Researcher: The target is an NAD-binding protein from Pelagibius, possibly just one domain of it. The site is largely helical, with adjoining loops, and the binder is an antibody Fv.

Target sequence: MLETWAENIIHVGPLGAGHKIKLINNFISLSYAATFAEAFTAAAKTGVPLEKLHEVVSAGGMNSIFFQNMCKWIIGRDPKAHEFTLANCRKDIGYFNQMADAAQLTTVLSSAVQQSYTMALAMGRGDKHMPMLADAVANFNGIDLDKKPKKAKAKARKKPKKK

Starting binder: VH: QVQLQESGPGLVKPSQTLSLSCTVSGGDTSVRNSLSSWIRQYPGKGLEWIGYINPLDLTKYNPSLKSRITISQHTSENQFSLKLNSVTVADTAVYYCARKQVAPNGYEVTEIWGQGTMVTVSS VL: QSVLTQPPSASGSPGQSVTISCTGTSSDDVDIDTASWYQHHPGKAPKLIISEVKKRQSGVPDRFSGSKSGNTASLTVSGLQAEDEAEYYCSSFTKKSGIVFGGGTKLTVL

Modelled complex:
Amino acid sequence: MLETWAENIIHVGPLGAGHKIKLINNFISLSYAATFAEAFTAAAKTGVPLEKLHEVVSAGGMNSIFFQNMCKWIIGRDPKAHEFTLANCRKDIGYFNQMADAAQLTTVLSSAVQQSYTMALAMGRGDKHMPMLADAVANFNGIDLDKKPKKAKAKARKKPKKK
Amino acid sequence: QVQLQESGPGLVKPSQTLSLSCTVSGGDTSVRNSLSSWIRQYPGKGLEWIGYINPLDLTKYNPSLKSRITISQHTSENQFSLKLNSVTVADTAVYYCARKQVAPNGYEVTEIWGQGTMVTVSS
Amino acid sequence: QSVLTQPPSASGSPGQSVTISCTGTSSDDVDIDTASWYQHHPGKAPKLIISEVKKRQSGVPDRFSGSKSGNTASLTVSGLQAEDEAEYYCSSFTKKSGIVFGGGTKLTVL
């Protein structure tokens, strides 16, 4: 069974409760990061300042230490915000989905979350860190989060000229 | 292991639609972990990316060709396709399909190309 | 716009080292950290040899290496051999426009 590649299964035998809890917790955090990536991309795409989205989320019940840490990069460009690589993120969501498949759990969100990290790896971002998923998602949508959108002018929404 | 093969007409008349198919065979043919692309090379010139499609049917196209391109996939047949509308002599090229895949270890990316198919646009 | 610039040719004698450059001319759009190198022999498909600046692909000899400085990626072929004679293309993801290729470099082994 190459899905387990022997490393976790042979070393410890069948998955114990602590290992399962770790995989489930990783799914939660990986899903938050994917959600934030799309949320900030949506803000940029629709002309909402990223700082305004940060302010609104920070004032509400969706605020968390994890959200603030991701925003240290997404908004503040701090490369030390969360140094876990996107390659490892993809590996971990893959492990969760393998466990879900073995348990015959029907999943909807976890498959989509895995595709965000798969896309980031296919875009050559495997060595980048978890908050930098937002940049990969934005770049797929033609947006550079490091270059905030300018104030809209009456004709700012014109169609692309050439191409 | 995994192999890609382009198929389609070698000759297309100006103003018609070029339709190509890429068949994936051998090894793991699943689209679940892959990004499927079309690339072309005009005679005597370099490579030009046409576009790609992901497992969720989300596409990205070369802006210079965007209005004329449709890329689709048929996962049950292990195929993905390119349609390029309103062709001219400038679309004469070798067309390649390629696939970037995440390896079974979950984090390495591999890339496989087809052999290419020559398409000539002429009256 | 030409977004990746390569020299049209390069050459070296067997055993020498040759470096091929690939420079983004529109630095705000090119993501040079995603730079890849392809080897293309006539009559065959292009072969990815290096991805993400320096990640050598499986089966590629370690005499092929990649690096970057600023907005320029470089491919170095050390210990040059006759079979290294080919066209070499760089490519990169862009932030807005998908993938771009350089114009290619014909490497001649003297």

Modeller: Every structure and outcome here is a computed view of the interface, with no laboratory measurement behind it. Numbering is sequential along each chain. Binder residues are marked heavy or light, and the rest belong to the target.

Researcher: What does heavy L56K + light K55A do? Heavy L56, in CDR-H2, rests against target Q115, while light K55, in CDR-L2, forms a salt bridge with D127.

Modeller: The candidate ranks far lower than the parent sequence and has no reliable pose. Alanine cannot keep the salt bridge, and lysine puts a charge where leucine packed, so either mutation could be responsible.

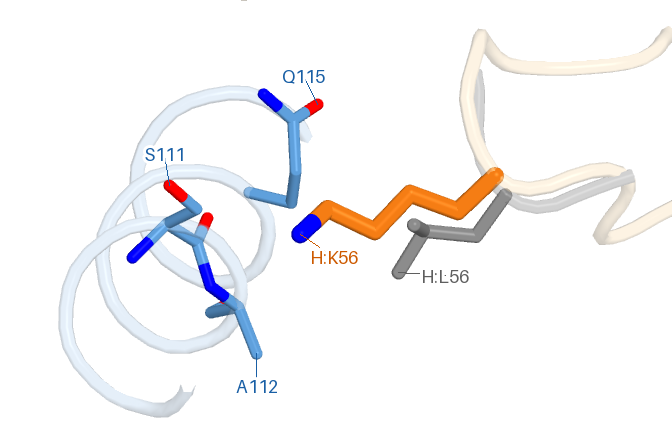
Heavy L56K overlaid on the parent pose near target S111, A112 and Q115, with the old side chain gray, the new one orange and the target blue. These views use one predicted model apiece and draw its polar contacts as dashes; some don't hold up in repeat predictions, and the text doesn't count them.

Researcher: And light T34S? This CDR-L1 threonine sits against G124 in a target loop.

Modeller: Predicted affinity decreases. Serine only grazes M123 and G124, suggesting that threonine's methyl group helps fill the space beside the glycine.

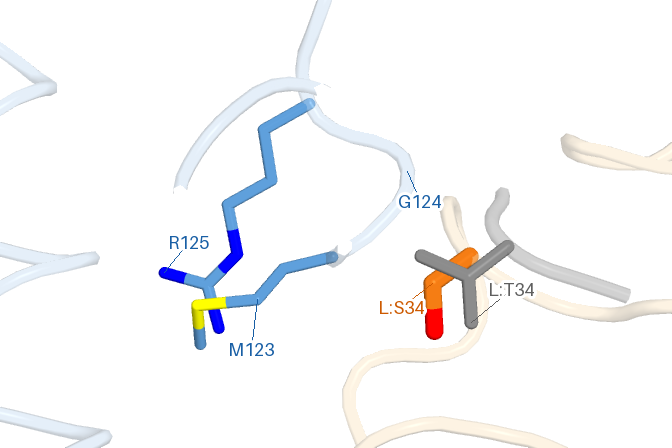
Light T34S beside target M123, G124 and R125.

Researcher: What about heavy Y52R + heavy L56N? Both lie in CDR-H2, the tyrosine against target F140 and the leucine against Q115.

Modeller: The pair is predicted to impair binding severely, and the model cannot place the antibody with confidence. Trading two packing side chains for charged and polar ones may be costly, though their effects cannot be separated.

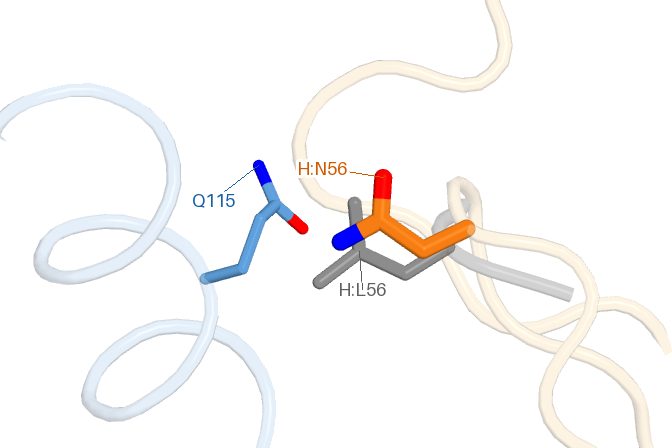
Heavy L56N near target Q115, overlaid on the parent pose.

Researcher: How does heavy P55V fare? This CDR-H2 proline also contacts target Q115.

Modeller: It ranks lower. Valine still lies against Q115, so the contacts leave the drop unexplained. Proline's restraint on the backbone may help in this version of the loop.

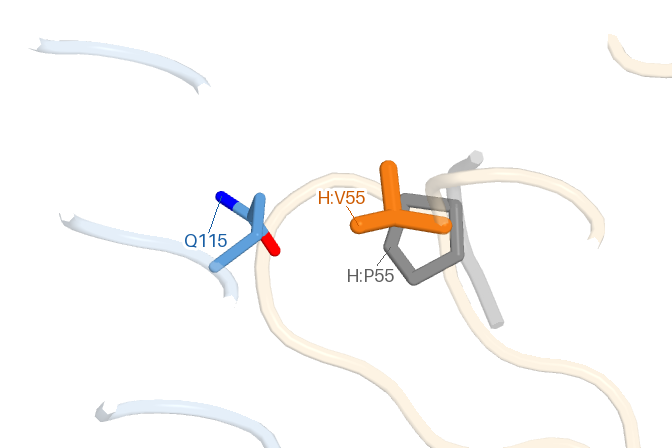
Heavy P55V beside target Q115.

Researcher: Take heavy N33F, in CDR-H1. The asparagine hydrogen-bonds to target R90 and Q114.

Modeller: Predicted affinity decreases sharply, and no dependable pose emerges. Phenylalanine's side chain cannot make those hydrogen bonds, and its ring is probably too bulky for this polar spot.

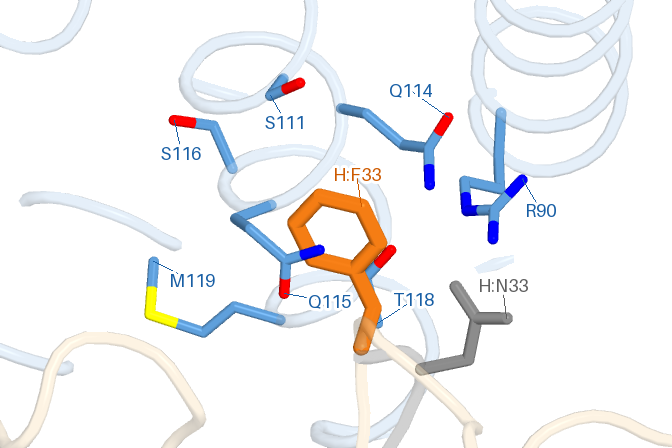
Heavy N33F overlaid on the parent pose, among target residues including R90, Q114, Q115 and T118.

Researcher: What happens with heavy P55Y + light F93Y? The proline touches target Q115, and light F93, in CDR-L3, lies on A122 and M123.

Modeller: This candidate ranks much lower, with its placement uncertain. A large ring might crowd Q115, or the added hydroxyl at light 93 might suit its nonpolar neighbours poorly.

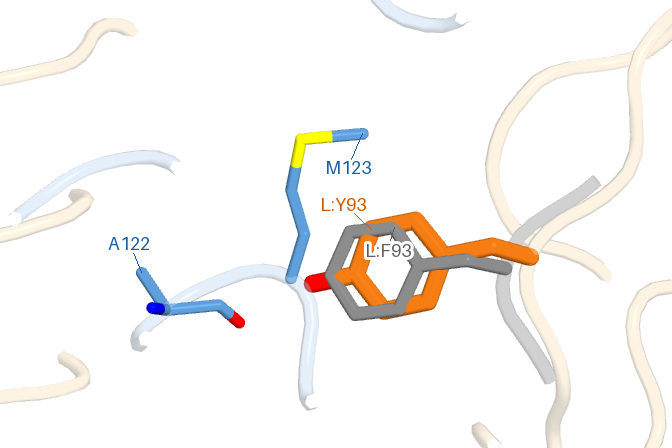
Light F93Y near target A122 and M123, overlaid on the parent pose.

Researcher: And heavy L56P + light K55Y, replacing the leucine on target Q115 and the lysine paired with D127?

Modeller: A large decrease in affinity is predicted, without a trustworthy structure to inspect. Proline could distort CDR-H2, and tyrosine has no positive charge to offer D127. Either might account for it.

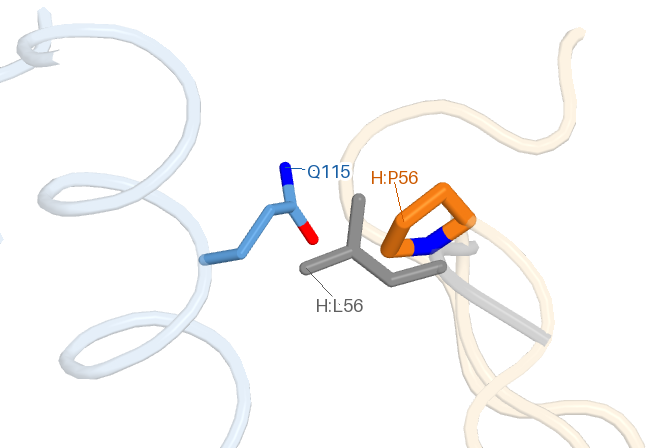
Heavy L56P overlaid on the parent pose beside target Q115.

Researcher: Consider heavy L58F + light K55N. Heavy L58, in CDR-H2, contacts target F140, and light K55 bridges to D127.

Modeller: Together they are predicted to impair binding greatly, and the pose is unresolved. Every candidate that replaces light K55 fares badly, which suggests the salt bridge matters. Each carries a second mutation, however, and here phenylalanine could be crowding F140.

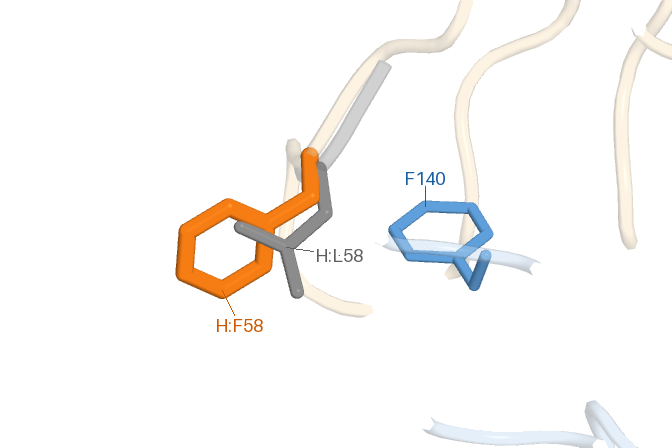
Heavy L58F near target F140, overlaid on the parent pose.

Researcher: What of heavy Y107S? That CDR-H3 tyrosine leans on target A87 and K91.

Modeller: It ranks higher and becomes the parent sequence. Serine touches the same two residues, so the contacts offer no clear reason. Perhaps a smaller side chain lets the loop settle more easily against the helix.

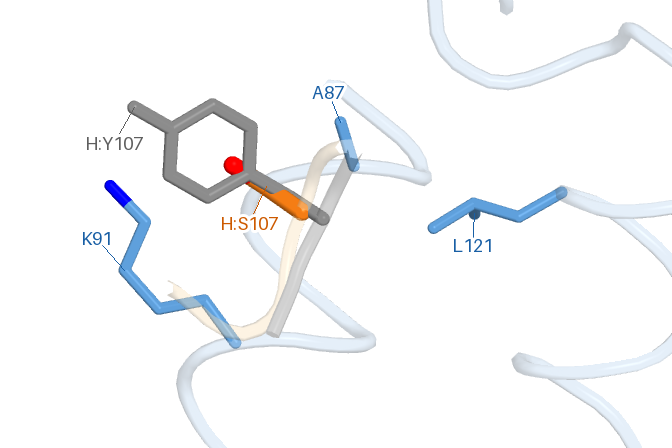
Heavy Y107S beside target A87, K91 and L121.

Researcher: With heavy S107 in place, what does light T34S do? The threonine still rests on target G124.

Modeller: It is predicted to impair binding here too. Serine just brushes M123 and loses the contact with G124, again pointing to a role for the methyl group.

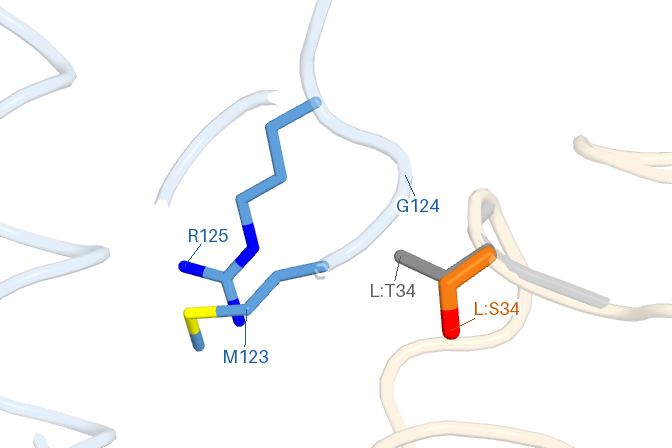
Light T34S near target M123, G124 and R125.

Researcher: How about heavy N54W + heavy K100E? The CDR-H2 asparagine scarcely reaches target M119, and the CDR-H3 lysine lies against A122.

Modeller: Predicted affinity decreases steeply, and no convincing pose is found. Tryptophan may be too large, or the charge reversal may disturb CDR-H3. The pair cannot tell us which.

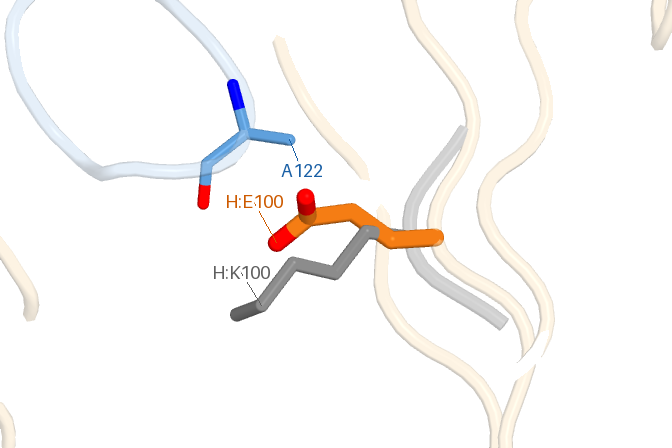
Heavy K100E overlaid on the parent pose near target A122.

Researcher: And heavy T59H, where the CDR-H2 threonine makes only glancing contact with target F140?

Modeller: The ranking is essentially unchanged, so the parent sequence stays. Histidine's contact with F140 is just as marginal, suggesting this position contributes little.

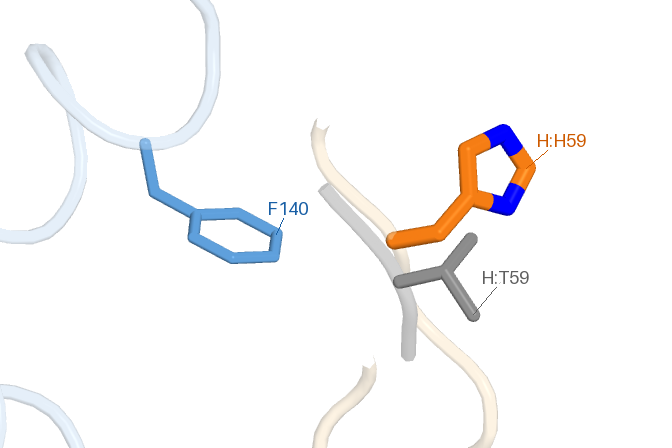
Heavy T59H beside target F140.

Researcher: What does heavy N54F + heavy P55V give? The asparagine is at the fringe of target M119, and the proline is against Q115.

Modeller: This is predicted to improve binding, and both mutations join heavy S107 in the parent sequence. Heavy F54 packs against Q115, T118 and M119, while heavy V55 keeps the Q115 contact. Heavy L56 loses touch with Q115, and heavy K100 and light F93 both lose A122. The ring's broader coverage of the helix plausibly outweighs those losses, especially as heavy P55V alone ranked lower on the starting sequence. But heavy N54F never appears alone, and the two may cooperate.

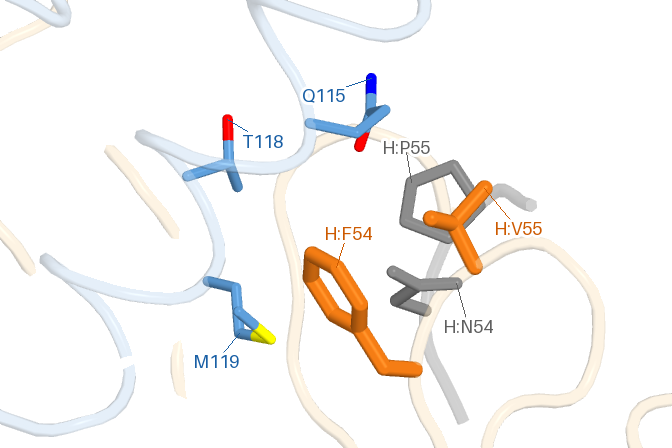
Heavy N54F + heavy P55V beside target Q115, T118 and M119.

Researcher: What about heavy V31I + heavy T110K, in CDR-H1 and CDR-H3? Neither original residue touches the target consistently.

Modeller: Predicted affinity stays about level, and neither mutation is kept. The new side chains make no lasting contact either, which probably explains it.

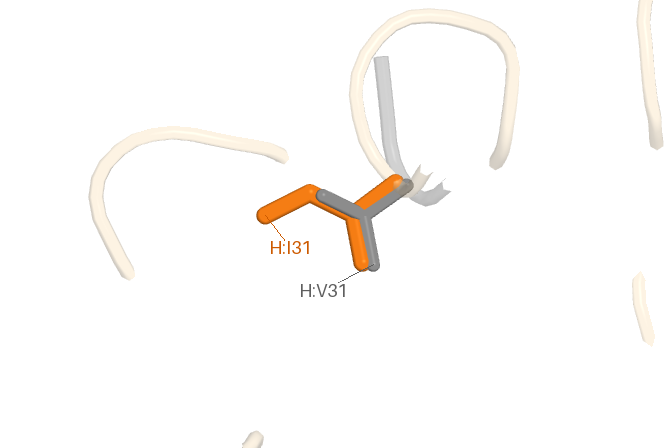
Heavy V31I, with no target residue near enough to be drawn.

Researcher: Which design is best overall?

Modeller: The one carrying heavy N54F + heavy P55V + heavy Y107S. It ranks far higher than the start, although confidence in its predicted interface is only moderate.

Final sequence: VH: QVQLQESGPGLVKPSQTLSLSCTVSGGDTSVRNSLSSWIRQYPGKGLEWIGYIFVLDLTKYNPSLKSRITISQHTSENQFSLKLNSVTVADTAVYYCARKQVAPNGSEVTEIWGQGTMVTVSS VL: QSVLTQPPSASGSPGQSVTISCTGTSSDDVDIDTASWYQHHPGKAPKLIISEVKKRQSGVPDRFSGSKSGNTASLTVSGLQAEDEAEYYCSSFTKKSGIVFGGGTKLTVL

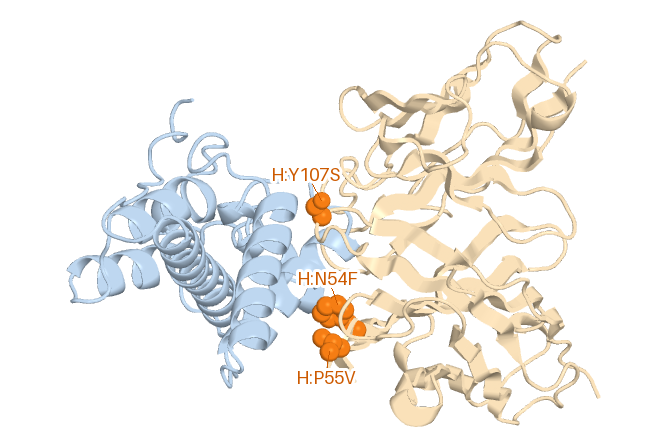
The whole final complex, with the target pale blue, the binder pale orange and side chains that differ from the start as orange spheres.

Researcher: So what does this target want from a binder?

Modeller: The predictions favor nonpolar packing along the helix from Q115 to M123, with aromatic heavy F54 accompanied by heavy V55, alongside heavy L35, V102 and V109 and light F93. Heavy Y52 and L58 cover target F140, and heavy K60 hydrogen-bonds to the nearby backbone. They also favor a compact hydrogen-bonding residue at heavy 33 facing R90, serine over tyrosine at heavy 107, and threonine over serine at light 34.

The target's loops are met by opposite charges, with light D28, D31, D33 and K55 pairing with K147, R125, K128 and D127 respectively, though no candidate isolates any of these salt bridges.

The predictions argue most directly against a bulky ring at heavy 33 and trimming light T34. Removing the charge at light 55 or replacing the packing residues at heavy 52, 56 and 58 also looks risky, but that evidence comes only from paired mutations.